The target is a stress-response A/B barrel domain-containing protein from leotiomyceta.

Target sequence, possibly a single domain of the protein: MGGKILRVTMFKIPGKENQLKLAENYKKLSTEALKDGKPYILSLQAGPTIEDSRSNGFTFVAKTEFASLEDMKYYDDEDQVHLSLKKTALQMNIQEIVILYAEPLVTL

Starting nanobody, numbered sequentially along the chain: QLQLVESGGGLVQAGGSMRLSCAASGTDVVLLMGWHRQAPGKQRELVAKILFQRTTYDDSVKGRFTISRDNTKNTVYLQMNSLKVEDTAVYYCAASRSPSEDNLYWGQGTQVTVSS

Co-folded model of the target and the binder:
Amino acid sequence: MGGKILRVTMFKIPGKENQLKLAENYKKLSTEALKDGKPYILSLQAGPTIEDSRSNGFTFVAKTEFASLEDMKYYDDEDQVHLSLKKTALQMNIQEIVILYAEPLVTL
Amino acid sequence: QLQLVESGGGLVQAGGSMRLSCAASGTDVVLLMGWHRQAPGKQRELVAKILFQRTTYDDSVKGRFTISRDNTKNTVYLQMNSLKVEDTAVYYCAASRSPSEDNLYWGQGTQVTVSS
Repeated sequence: MGGKILRVTMFKIPGKENQLKLAENYKKLSTEALKDGKPYILSLQAGPTIEDSRSNGFTFVAKTEFASLEDMKYYDDEDQVHLSLKKTALQMNIQEIVILYAEPLVTL
Repeated sequence: QLQLVESGGGLVQAGGSMRLSCAASGTDVVLLMGWHRQAPGKQRELVAKILFQRTTYDDSVKGRFTISRDNTKNTVYLQMNSLKVEDTAVYYCAASRSPSEDNLYWGQGTQVTVSS
């Protein structure tokens, strides 16, 4: 079993209205997501990016943390609240998404 | 369980056009959708994929094939123009609930035959 998983998801969403709607969906996820009836997302932070040319057009970022790769794969494939977020996101004129995830080697 | 239902294959003359469709059935949501093909004696290879508004094409089909999707119908399309004999293959719809290609769901495949 591997260690903790840090996941960063970045979105290109041109409209502010859709960015705020996505944030509301992430808020719902933070309070309702369960695995076997228990919360399993260790932390969740999400919001519109602050404007910076180095962001390469990405306008929204979400950071999630899981106790294991297994929990992250459940989040990806089975969590019904996350699937509901994905269904809504398909209507948000999202141009691009990037997902990175890793076992952190450095933690404070 | 996610199920993929393909339609639209068949026989077409070289230089012709054909449109494939694939619907994801059930209550599931899919993010990544695409088309792969397998010619006799060859490995299955990516033809095109779509994730939100981002499309990716194999070099051999760029400019001739167009992938699109209707998110309200959970349906992906492949418009194939200027078909060549080498496009003859079984075309498979593929989909994933995530942007990853690690665990794709597959359709049963539809034969496309391009005659000279």

All structures and binding outcomes here are computed predictions, not measurements.

The first mutant combines V29L in the binder's CDR1 loop with S98Q in CDR3. V29 rests against the target's helical residues L83, K86 and K87, and S98 against its D76. Together, the edits make for a worse predicted binder. L29 keeps the same neighbours, Q98 hydrogen-bonds to target D77, and binder D28 gains a salt bridge to target K87. Losses elsewhere may outweigh these gains: binder Q53 lets go of target N93, and binder R97 of target L83 and K86.

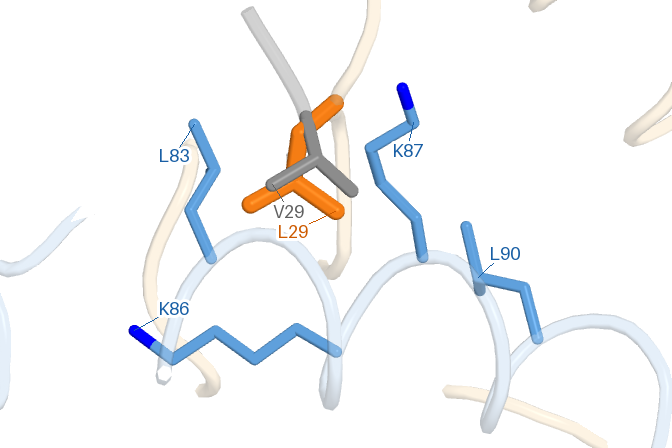
V29L beside target L83, K86, K87 and L90, with the old side chain gray, the new one orange and target residues blue. Only one of the repeated predictions is pictured each time, with dashes for its possible hydrogen bonds; the text counts only contacts that most of the models share.

Next comes T56S, at a CDR2 position with no lasting target contact. The predicted call is that it does essentially nothing to binding. Serine is no more engaged than threonine, so the missing methyl group probably has no job at the interface.

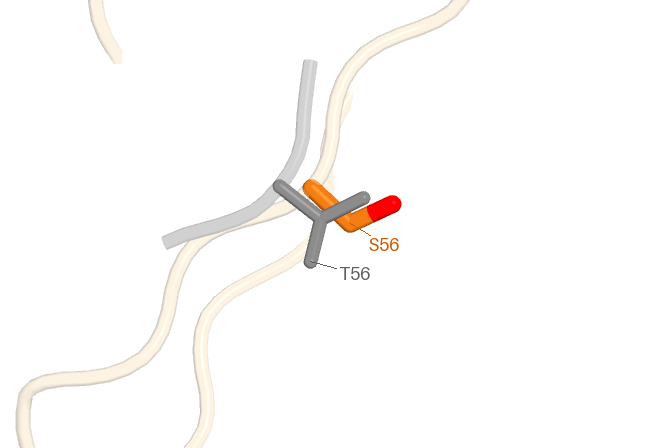
T56S, with no target residue near enough to draw.

V29M changes only the valine lying against target L83, K86 and K87. Introduce it and you get no real shift in predicted binding. Methionine keeps those contacts and also reaches target L90, but the cost of ordering a flexible chain may cancel the gain.

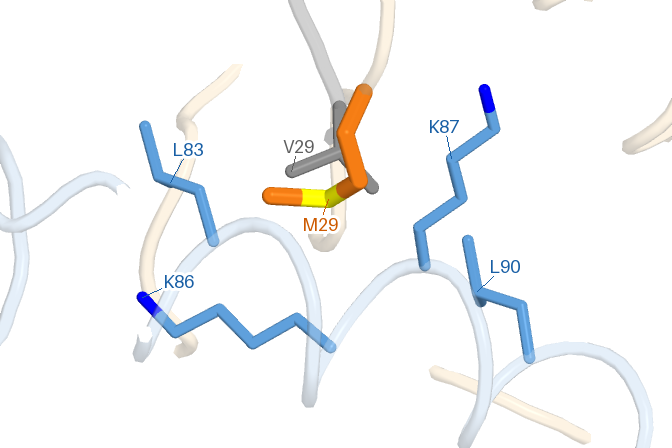
V29M with target L83, K86, K87 and L90.

The edit L51M replaces a CDR2 leucine that touches I97 on a target strand. The modelled hold is neither tighter nor looser. Methionine meets the same isoleucine, suggesting that either hydrophobic side chain serves, and binder Q53 adds a backbone hydrogen bond to target Q95. The starting design remains the current lead.

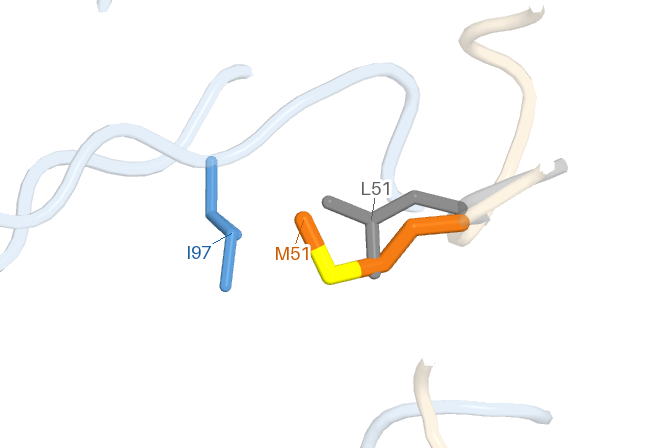
L51M next to target I97.

R54K alters a CDR2 arginine that lies against target E96 and forms a salt bridge with it. This pushes predicted binding upward, and the mutant becomes the current lead. Lysine still touches E96 without the salt bridge, while binder K54 and Q53 both gain backbone-to-backbone hydrogen bonds with target Q95. Lysine may let the loop settle along the target strand, a fit apparently worth more than the charge pair.

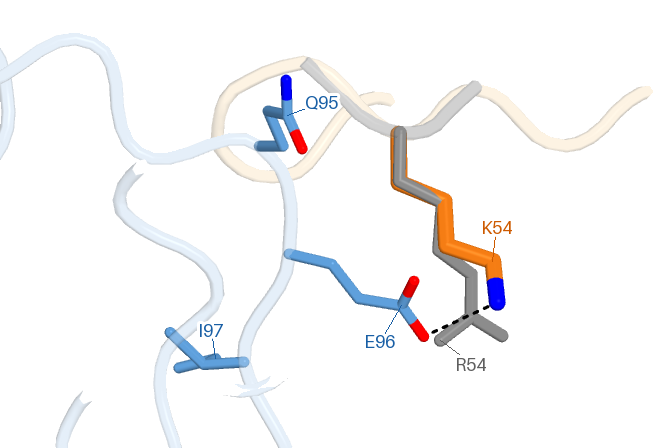
R54K alongside target Q95, E96 and I97.

Q53G removes the neighbouring side chain, which hydrogen-bonds to target N93 and leans on target I94 and Q95. It makes for a worse binder in the prediction. Glycine pairs its backbone with both I94 and Q95, but that seems too little to repay the lost side-chain contacts and the added flexibility.

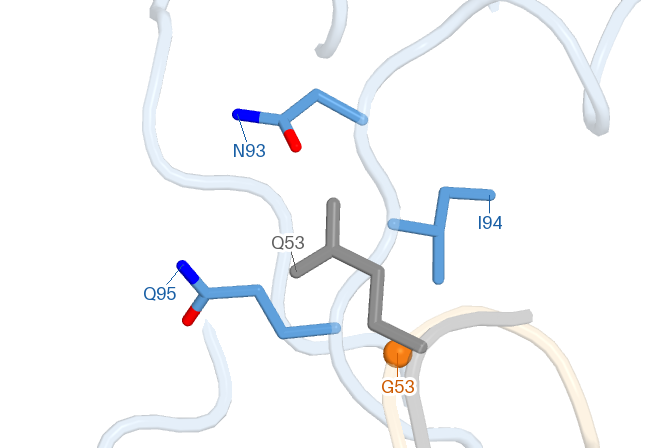
Q53G near target N93, I94 and Q95.

R97Y and S98I come together in CDR3. Binder R97 touches target L83 and makes backbone-mediated hydrogen bonds with target D77 and K86, while S98 touches target D76. The predicted call is reduced binding. Y97 keeps only the K86 bond, and I98 stays on D76. Binder Q53 shifts its backbone bond from target Q95 to I94, and binder P99 leaves target I97. Losing arginine's contacts is a plausible cause, though the two edits cannot be separated.

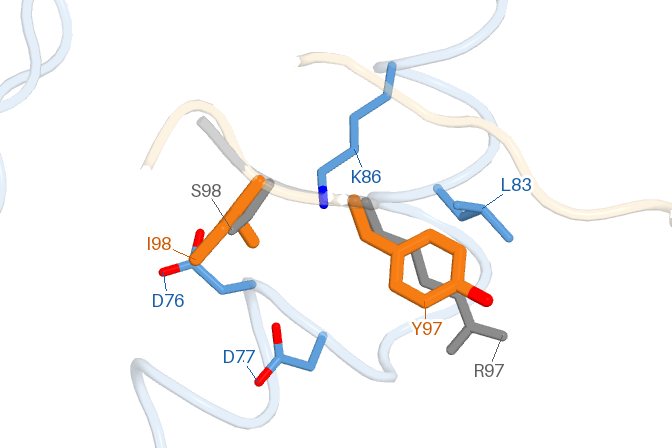
R97Y and S98I with target D76, D77, L83 and K86.

N103F replaces a CDR3 asparagine that just grazes target D77. Introduce it and you get a decline in predicted binding. Phenylalanine finds no stable partner on the target. A nonpolar ring may suit this acidic neighbourhood poorly, but so small a contact change explains little.

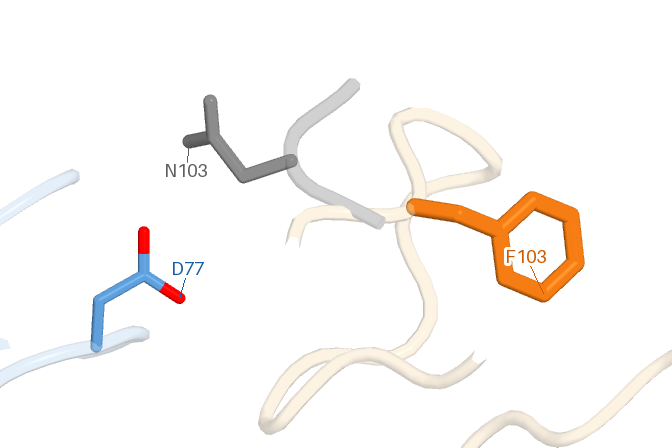
N103F near target D77.

K54N revisits the binder lysine that pairs with the backbone of target Q95 and rests on target E96. The expected hold on the target is looser. Asparagine only brushes Q95, and binder Q53 loses its backbone bond there too. Arginine and lysine both reach E96, so length and positive charge may help keep this loop in place.

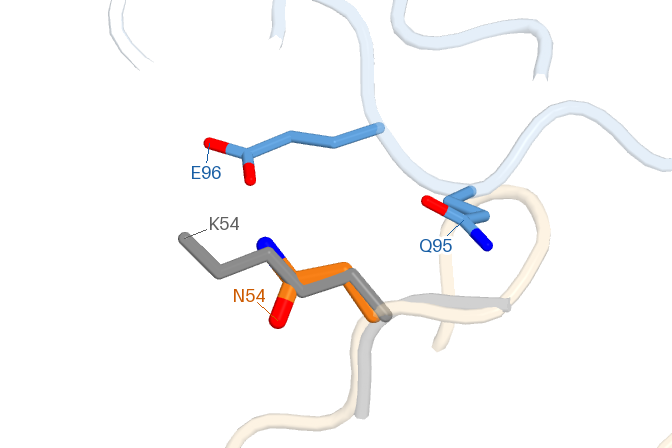
K54N beside target Q95 and E96.

Another mutant pairs V29L with F52Y. Binder V29 sits on target L83, K86 and K87, while F52 in CDR2 nestles among target A89, L90, I94 and I97. The pair pushes predicted binding sharply downward. L29 keeps its contacts, but Y52 loses A89, binder framework residue N71 comes off target L90, and binder R97 loses its bond to the backbone of target D77. A hydroxyl may fit badly in this hydrophobic patch, although V29L could share the blame.

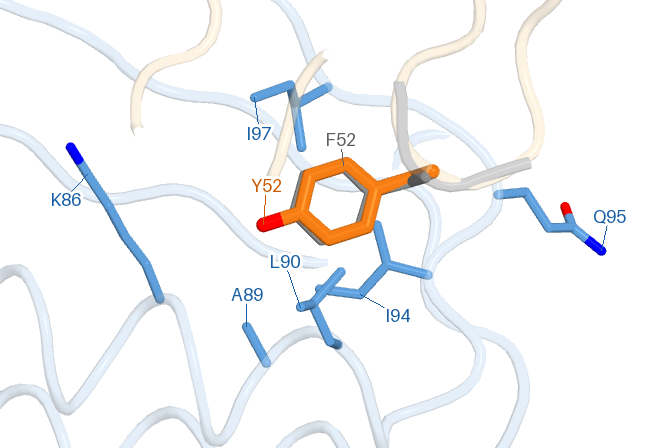
F52Y among target K86, A89, L90, I94, Q95 and I97.

V30A trims a CDR1 valine in only glancing contact with target L90. It makes for a better predicted binder and joins R54K in the current lead. Alanine is just as marginal a contact, and the changes appear elsewhere. Binder T27 and N71 gain backbone hydrogen bonds to target K87 and Q91, respectively, while binder V29 leaves target L83 and binder P99 leaves target I97. The smaller residue may let the loop reseat against the helix.

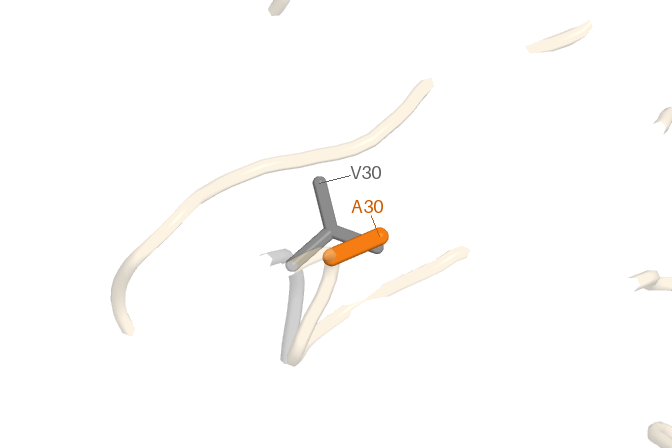
V30A, with no target residue within drawing range.

S98I and P99A change adjacent CDR3 residues. In the current lead, S98 touches target D76 and hydrogen-bonds to target D77, and P99 touches target I99. The predicted call is enhanced binding, so both edits are carried forward. I98 lies against both aspartates, while A99 only skims target I97 and I99. Binder R97 trades its bond to the D77 backbone for a salt bridge with that residue. Removing proline may free the loop to make this pairing, but neither edit is tested alone.

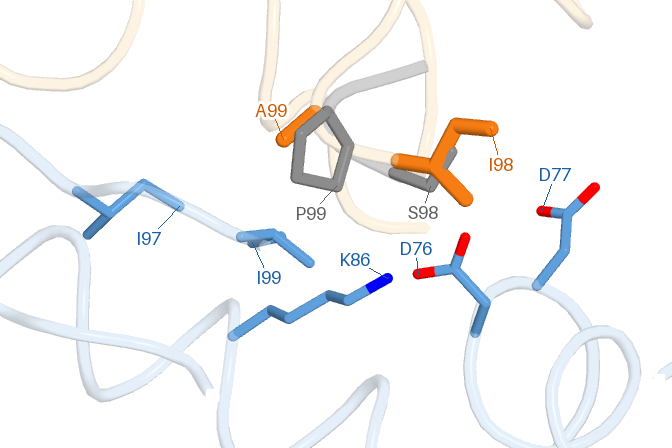
S98I and P99A with target D76, D77, K86, I97 and I99.

R97E and I98G replace that arginine, which also contacts target L83 and K86, and the isoleucine covering target D76 and D77. Introduce them and you get a steep decline in predicted binding. E97 keeps the backbone bond to K86 but sets a negative charge beside D77, and G98 merely grazes K86. The bonds from binder T27 and N71 to target K87 and Q91 also disappear. Charge repulsion and lost packing probably both contribute.

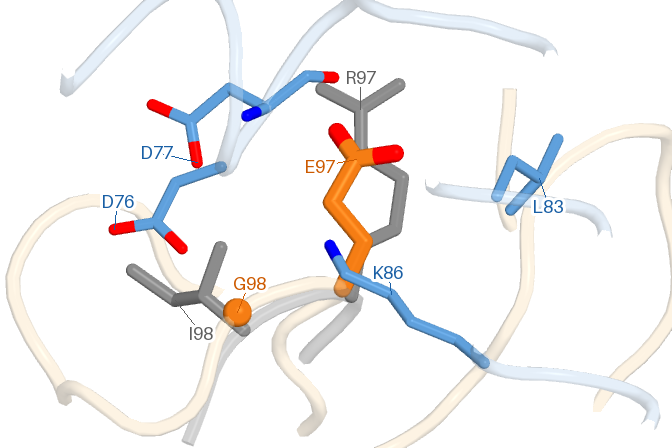
R97E and I98G near target D76, D77, L83 and K86.

T27K changes a CDR1 threonine that makes a backbone hydrogen bond to target K87. The modelled hold is about the same, and the edit is not kept. Lysine makes the same bond, which presumably depends little on the side chain.

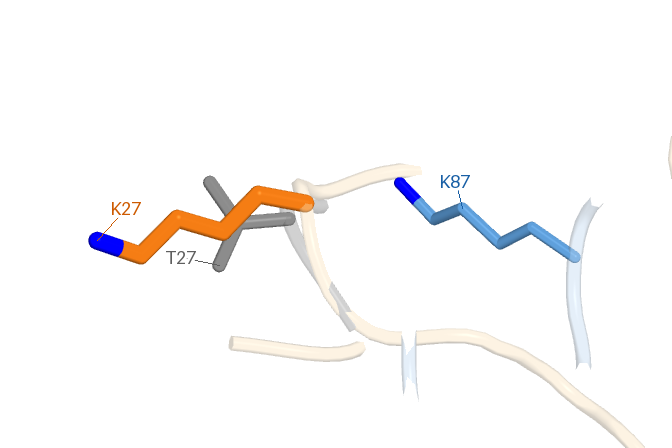
T27K beside target K87.

V29Y puts a ring where the binder's valine now touches target K86 and K87. It pushes predicted binding downward. Tyrosine adds target L83, and binder R97 regains its bond to the backbone of target D77. However, binder T27, N71 and N103 lose hydrogen bonds to target K87, Q91 and D77, respectively. The rigid ring may displace its surroundings in a way that flexible methionine does not.

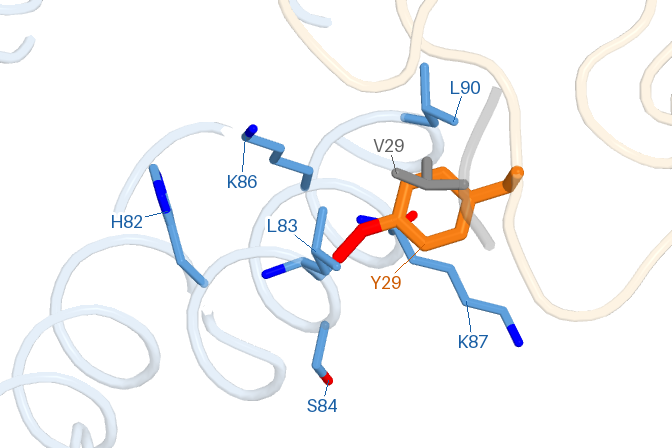
V29Y among target H82, L83, S84, K86, K87 and L90.

F52L shrinks the binder side chain seated among target A89, L90, I94 and I97. The result is a worse predicted binder. Leucine touches target I94, E96 and I97 but no longer reaches the helix. Binder L51 also leaves target I97, and binder K54 loses its backbone bond to target Q95. Phenylalanine seems to have the size needed to span helix and strand.

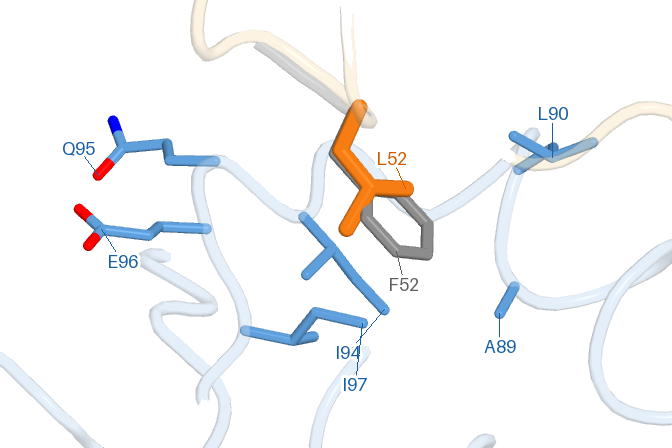
F52L with target A89, L90, I94, Q95, E96 and I97.

L31M swaps a CDR1 leucine that presses against target K86 and L90. The predicted call is reduced binding. Methionine keeps both partners, while target L83 gains contact with binder V29 and loses it with binder R97. These contacts do not clearly explain the drop.

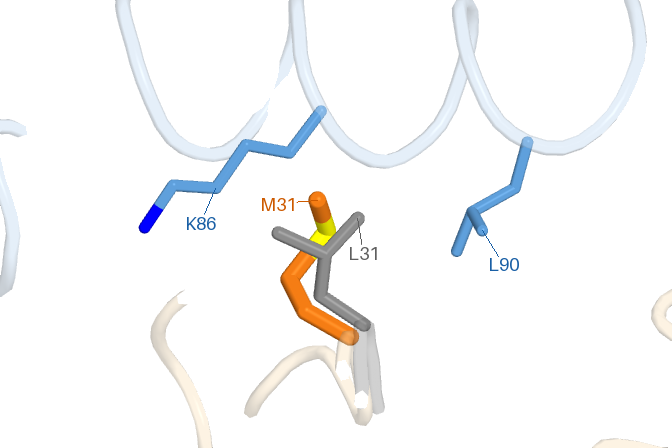
L31M beside target K86 and L90.

L31D puts an acid in place of the same leucine on target K86 and L90. Introduce it and you get a large decline in predicted binding. Aspartate loses L90 and hardly reaches K86, forming no salt bridge. Binder V29 picks up L90 and binder R97 bonds to the backbone of target D77, but binder N71 loses target Q91. The site probably rewards nonpolar packing, which even a lysine can offer along its carbon chain.

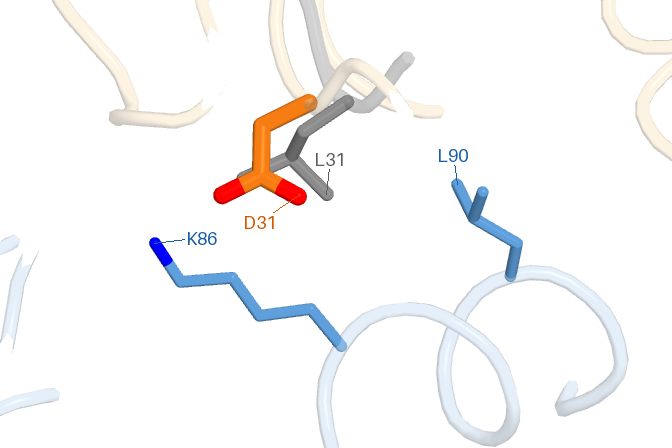
L31D beside target K86 and L90.

F52R exchanges the binder's ring among target A89, L90, I94 and I97 for a charged side chain. The predicted hold is far looser. The mutant cannot be placed reliably on the target, so its contacts are unknown. The cost of burying a charge among hydrophobic residues is a likely reason.

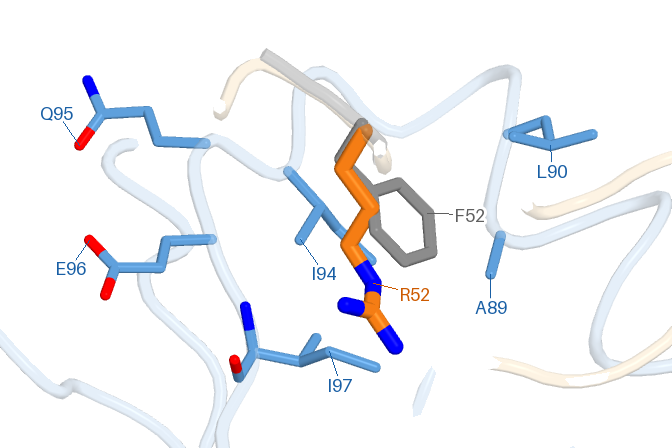
F52R laid onto the earlier design's pose, with target A89, L90, I94, Q95, E96 and I97.

The best design overall carries V30A, R54K, S98I and P99A. It is predicted to bind far better than the starting nanobody, and its interface is modelled with confidence.

Final sequence: QLQLVESGGGLVQAGGSMRLSCAASGTDVALLMGWHRQAPGKQRELVAKILFQKTTYDDSVKGRFTISRDNTKNTVYLQMNSLKVEDTAVYYCAASRIASEDNLYWGQGTQVTVSS

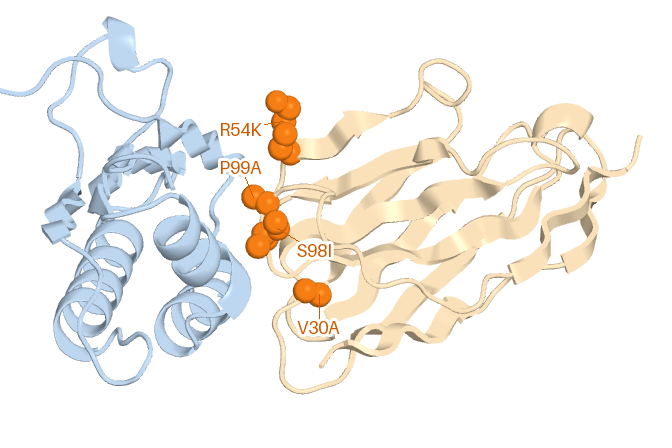
The final complex, with the target pale blue, the binder pale orange and side chains that differ from the start as orange spheres.

The predictions favor a binder with a well-fitted hydrophobic centre: phenylalanine at 52 spanning target A89, L90, I94 and I97, leucine at 31 on target K86 and L90, and leucine or methionine at 51 on target I97. Beside that centre, they favor binder Q53 and K54, whose backbones pair with target Q95 and whose side chains reach target N93 and E96. Along the helix, they favor valine or methionine at binder position 29 and a small alanine at 30, with binder T27 and N71 supplying hydrogen bonds. Facing the target's acidic D76 and D77, the preferred binder arrangement is a positive R97, the combination of I98 and A99, and a polar N103.

The clearest things to avoid, by these predictions, are charges in the hydrophobic centre, as in L31D and F52R, and an acid at binder position 97 combined with glycine at 98. F52Y paired with V29L is also strongly disfavored. Aromatic rings at binder positions 29 or 103 and the smaller replacements tried at 52, 53 and 54 all weaken predicted binding. A new contact at the edited residue is not enough by itself, so weigh each edit by what happens across the whole interface.